Side-chain substitutions in a nanobody against a HicA family toxin

The target is an addiction module toxin of the HicA family, or possibly one domain of it: MTKLPVVSGKDVIKALNRAGFYIHHQKGSHVTLRKKEDVKVRVVVPLHRVIKRGTLRSIIKDAGLSVEEFIELLRG

The starting binder is a 124-residue nanobody: EVQLVESGGGVVQPGGSLRLSCAASGFTLIGVIMYWYRQAAGIERELIASITDDGRILYVDSVKGRFTISRDNSENTMYLQMNSLRAEDTGLYYCTALRDPSDPSSPDGAVLYWGQGTLVTVSS

The site spans a target helix carrying K10, I13, K14, N17 and R18, a strand running from Y22 to Q26, and a loop carrying L47, H48 and R49. The nanobody meets it with its three CDR loops and part of its framework. Numbering is sequential along each chain, without an antibody scheme. However plausible, all structures and binding effects here are computed predictions, not measurements.

1. The predicted verdict on A to Y at position 110 of the binder is steady binding. In CDR3, A110 rests against target K10 and L47. Tyrosine keeps both, reaches target H48 and R49, and hydrogen-bonds to S8 and the L47 backbone, while binder S106 loses its backbone bond to R49. The added contacts bring no clear benefit, so the starting design remains the incumbent, meaning the best so far.

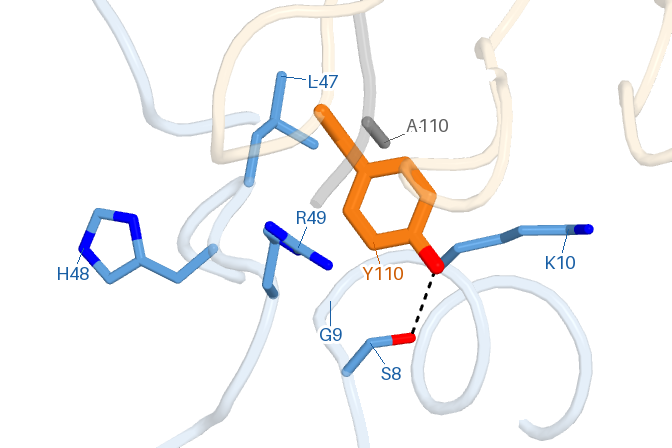
A to Y at position 110, with the old side chain gray, the new one orange, and target residues including S8, K10, L47 and H48 blue. These views use one predicted model apiece and draw its polar contacts as dashes; the text counts only contacts that most of the models share.

2. The design with L to D at position 98 is expected to bind far more weakly than the incumbent. This CDR3 leucine lies against target K10 and I13, whereas the aspartate design cannot be placed reliably on the target. Despite the nearby lysine, the spot probably needs a nonpolar surface and penalizes a partly buried charge.

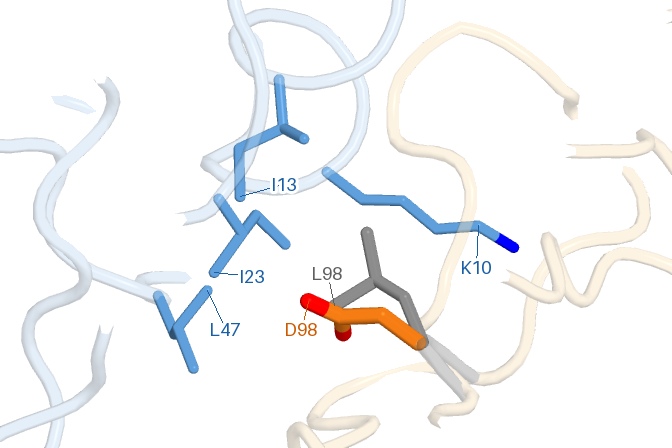
L to D at position 98, overlaid on the earlier design's pose, with target K10, I13, I23 and L47.

3. With V to A at position 32, the binder gains predicted affinity. Neither side chain at this CDR1 position touches the target consistently. Elsewhere, binder E44 loses its hydrogen bond to target H24, and binder V60 and A110 lose contact with target K36 and L47, respectively. The contacts do not explain the gain, but A32 is carried forward in the new incumbent.

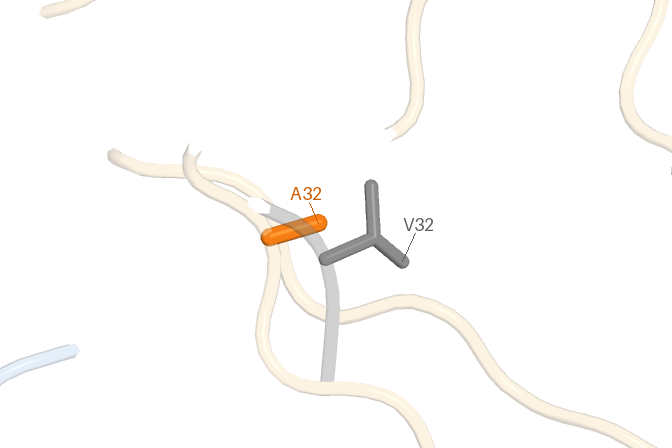
V to A at position 32, with no target residue near enough to draw.

4. Given S to D at position 102, the binder is predicted to bind about as before. This CDR3 position has no lasting target contact in either form, so the new charge seems to lack a partner. Binder E44 regains its hydrogen bond to target H24, but the incumbent stands.

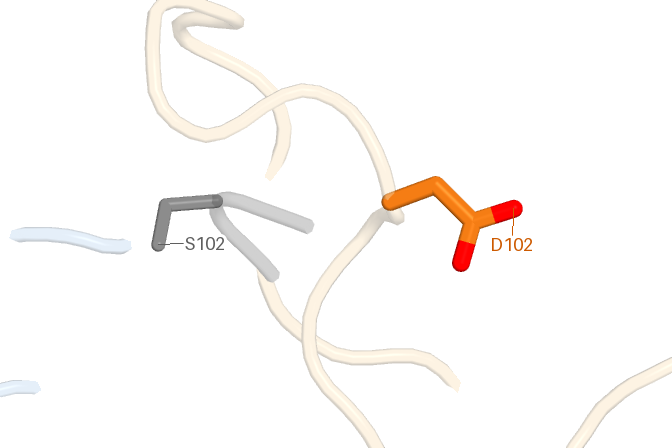
S to D at position 102, with the old binder overlaid on the new pose and no target residue in range.

5. With L to G at position 112 in place, computed binding falls sharply. L112 in CDR3 sits against I23 and Q26 of the target strand, and the glycine design yields no trustworthy bound arrangement. Removing the side chain likely sacrifices hydrophobic contact and may also loosen the loop.

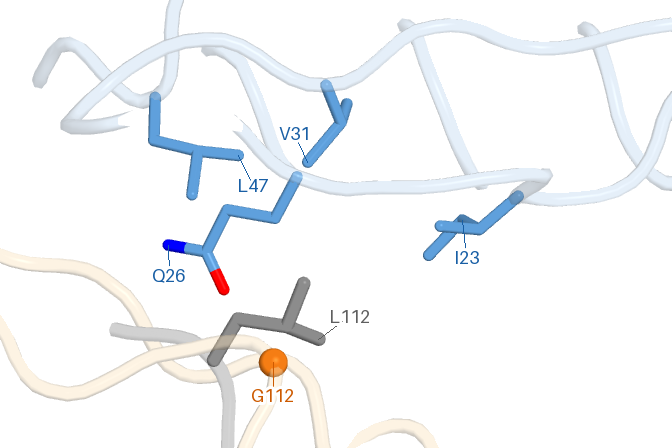
L to G at position 112, overlaid on the earlier design's pose, with target I23, Q26, V31 and L47.

6. For Y to F at position 35 together with L to F at position 112, the predicted verdict is much worse binding. In the incumbent, Y35 of CDR1 hydrogen-bonds to target N17 and, like binder L112, touches target I23. The new design has no dependable placement. The missing hydroxyl, the bulkier ring at 112, or both could be responsible.

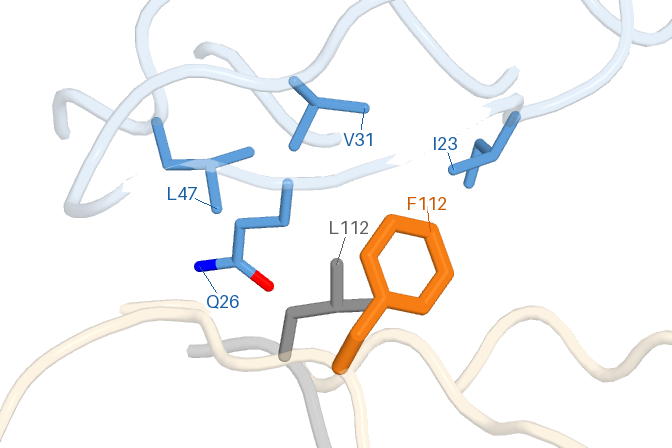
L to F at position 112, with target I23, Q26, V31 and L47.

7. The design with G to W at position 31 is expected to bind more weakly than the incumbent. This CDR1 residue hydrogen-bonds to target K10 through its backbone either way, and the large ring finds no contact of its own. Binder E44 recovers its bond to target H24, so the contacts leave the decline unexplained. Perhaps glycine better suits the loop's shape.

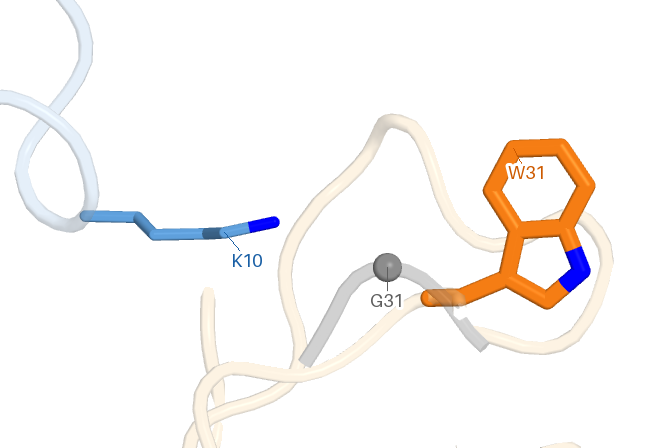
G to W at position 31, beside target K10.

8. With T to V at position 52 and P to V at position 101, the binder gains predicted affinity. In CDR2, T52 touches target K14, while the similarly sized but nonpolar valine touches N17. Position 101 in CDR3 only grazes target R49 before and after. Binder I33 now reaches target I13, and binder Y35 adds contact with Y22 and a hydrogen bond to the I23 backbone, although binder W114 leaves I23. Closer seating of CDR1 may be the benefit, but neither substitution can be credited alone. Both join the incumbent.

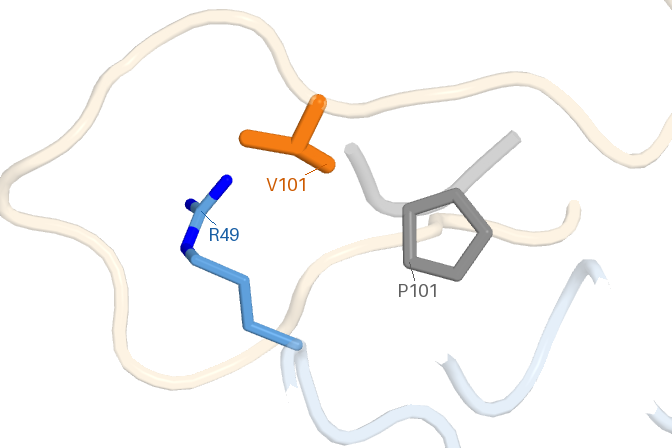
P to V at position 101 near target R49, with the old binder overlaid on the new pose.

9. Given D to L at position 108, the modelled binder engages the target much as before. The CDR3 aspartate hydrogen-bonds to target S29 and H48. Leucine gives up those bonds but keeps the contact with target L47 and the backbone bond to R49. The lost bonds may be worth little more than bonds to water. The incumbent keeps D108.

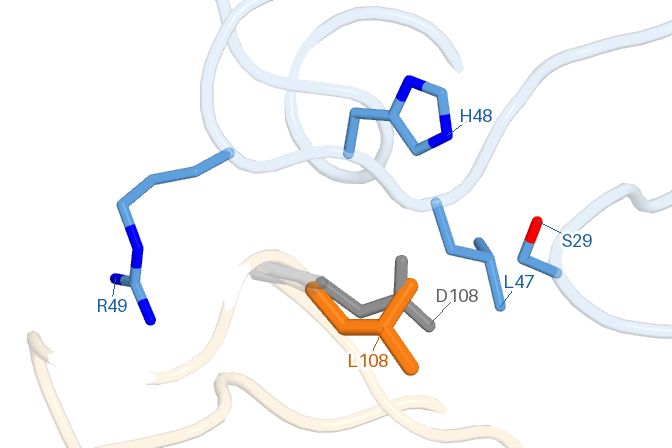
D to L at position 108, with target S29, L47, H48 and R49.

10. With R to V at position 99 in place, predicted binding rises. The CDR3 arginine only brushes target K10, and valine makes no consistent contact, but neighboring binder L98 now also reaches target I23 and L47. Removing a positive charge near a lysine may ease repulsion and let L98 settle in. This design becomes the incumbent.

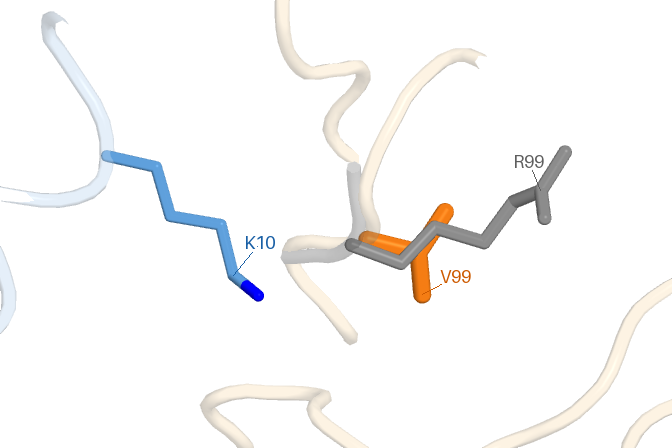
R to V at position 99, beside target K10.

11. The predicted verdict on I to L at position 33 plus D to L at position 108 is worse binding. In CDR1, L33 keeps the isoleucine's contacts with target K10, I13 and K14, while L108 again forfeits the bonds to target S29 and H48. Binder Y35 loses its bond to the target I23 backbone, and binder L58 and L98 lose contact with target G20 and I23, respectively. The pair seems to disturb the wider fit.

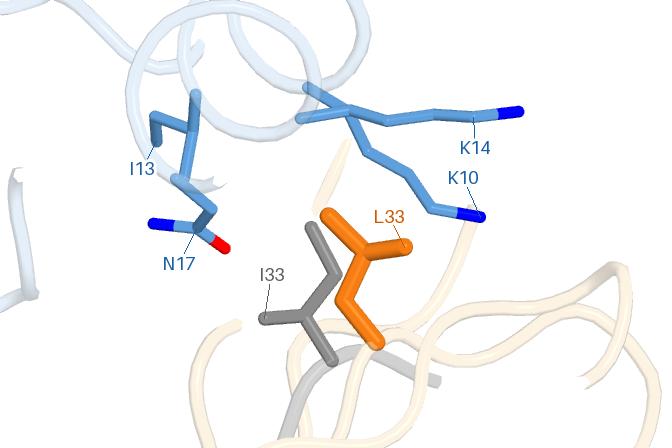
I to L at position 33, with target K10, I13, K14 and N17.

12. The design with I to L at position 33 alone is expected to bind more weakly than the incumbent. Here leucine touches target I13 and K14 but not K10, and binder D108 slips off target L47. Both L33 designs lose the bond from binder Y35 to the target I23 backbone, which suggests that isoleucine's shape helps position that tyrosine.

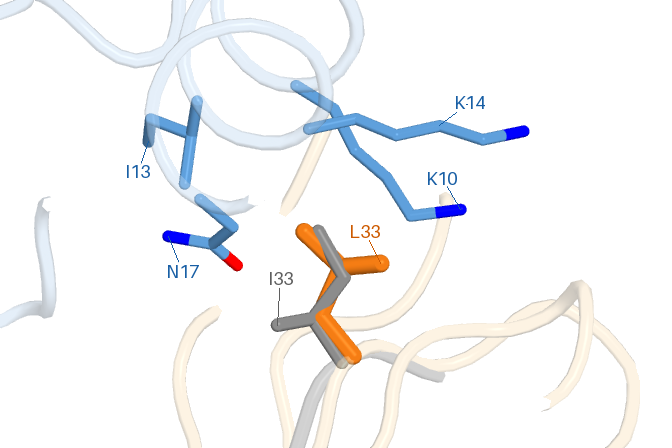
I to L at position 33, facing target K10, I13, K14 and N17.

13. With D to L at position 108 alone, now on the incumbent carrying V99, the binder keeps its predicted affinity. Leucine stays against target L47, loses the bonds to S29 and H48, and gains a backbone bond to R49. This points to L33 as the liability in design 11. The incumbent is unchanged.

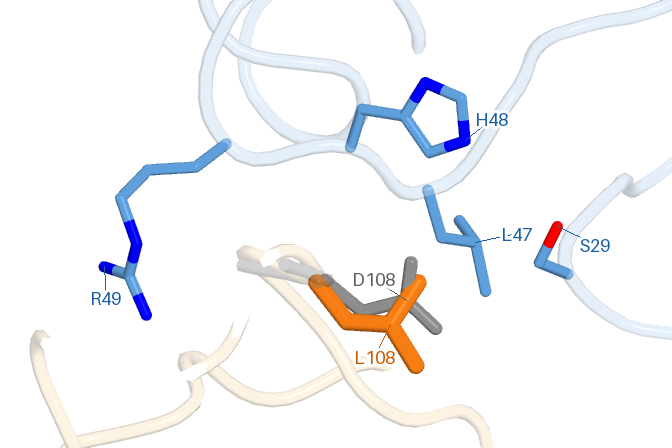
D to L at position 108, among target S29, L47, H48 and R49.

14. Given A to V at position 110, the binder is predicted to bind far less readily. Valine keeps alanine's contact with target K10 and adds packing and a backbone bond with target L47, while binder D53 gains a salt bridge to K10. However, binder I33 loses target I13, and binder Y35 loses both Y22 and its bond to the I23 backbone. Since the larger tyrosine is tolerated in design 1, branching next to the backbone is a likelier problem than size.

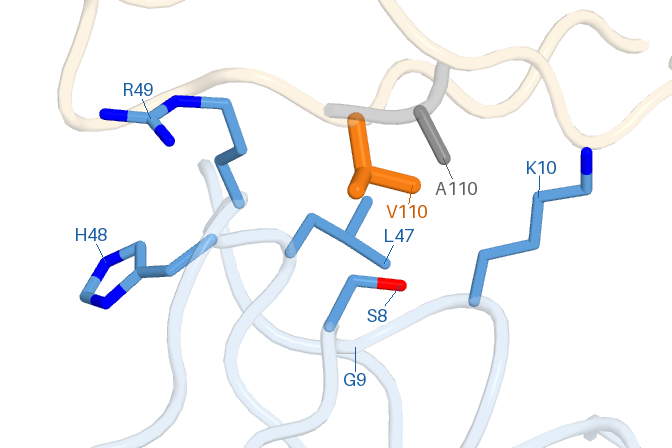
A to V at position 110, with target S8, G9, K10, L47, H48 and R49.

15. With D to E at position 54 and A to Y at position 110 in place, computed binding falls. D54 in CDR2 forms a salt bridge with target R18 that the longer glutamate fails to keep. Y110 hydrogen-bonds to target S8 and spreads over G9, K10, L47 and H48. Meanwhile, binder D53 loses its salt bridge to target K14, and binder L98 loses K10 and I23. Design 1 casts suspicion on E54, but the incumbent has changed since then, so the cause is uncertain.

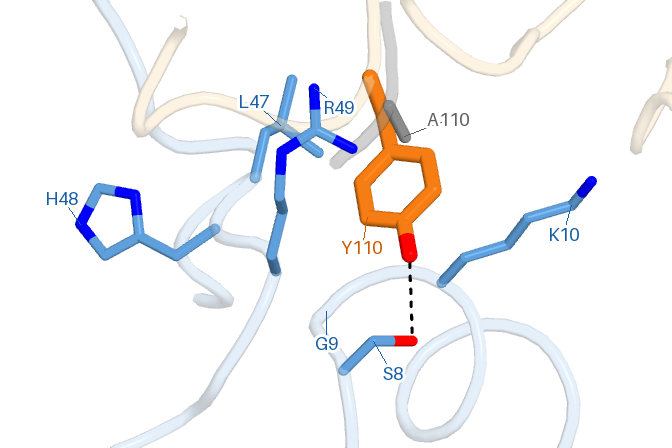
A to Y at position 110, with target S8, G9, K10, L47, H48 and R49.

16. The predicted verdict on V to Q at position 111 is steady binding. Neither residue at this CDR3 position holds a target contact, which may explain the tolerance. Framework residues E44 and W114 lose their packing against target H24 and H25 at no evident cost. The substitution is not adopted.

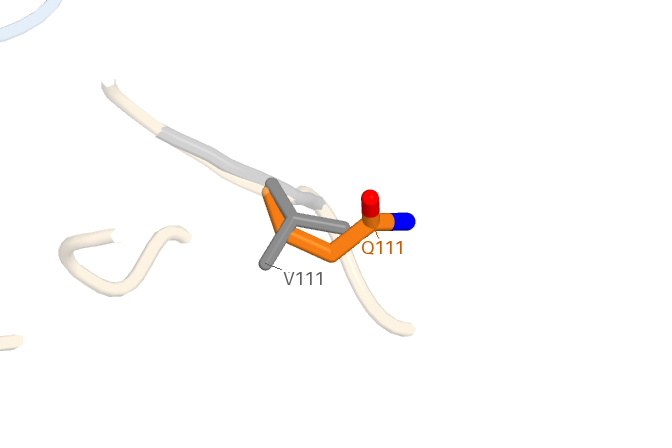
V to Q at position 111, with no target residue near enough to draw.

The best design carries A32, V52, V99 and V101, has a confidently modelled interface, and is predicted to bind far better than the start: EVQLVESGGGVVQPGGSLRLSCAASGFTLIGAIMYWYRQAAGIERELIASIVDDGRILYVDSVKGRFTISRDNSENTMYLQMNSLRAEDTGLYYCTALVDVSDPSSPDGAVLYWGQGTLVTVSS

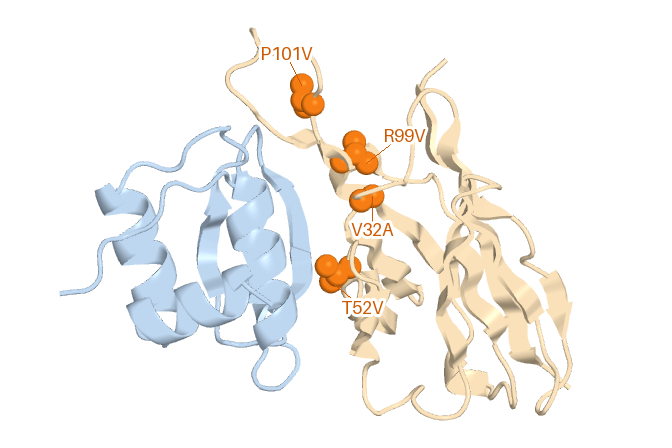
The final complex, with the target pale blue, the binder pale orange, and side chains that differ from the start as orange spheres.

Against this target, the predictions favor a hydrophobic center, with binder I33, L98 and L112 covering target K10, I13, I23 and L47 between them. Beside it, binder Y35 and Y37 hydrogen-bond to the target I23 backbone, and Y35 also to N17. Binder aspartates 53, 54, 61 and 100 pair with target K14, R18, K36 and K10, respectively, and the CDR3 backbone bonds to target L47 and R49, though these interactions are not tested in isolation.

The predicted gains come from modest nonpolar residues around that center: alanine at 32, valine replacing arginine at 99, and valines at 52 and 101 taken together. Positions 102, 108 and 111 tolerate the substitutions tried, without benefit. The predictions disfavor aspartate at 98, glycine at 112, paired phenylalanines at 35 and 112, tryptophan at 31, leucine at 33, valine at 110, and glutamate at 54 combined with tyrosine at 110. Overall, they favor preserving the central fit over adding contacts at its edge.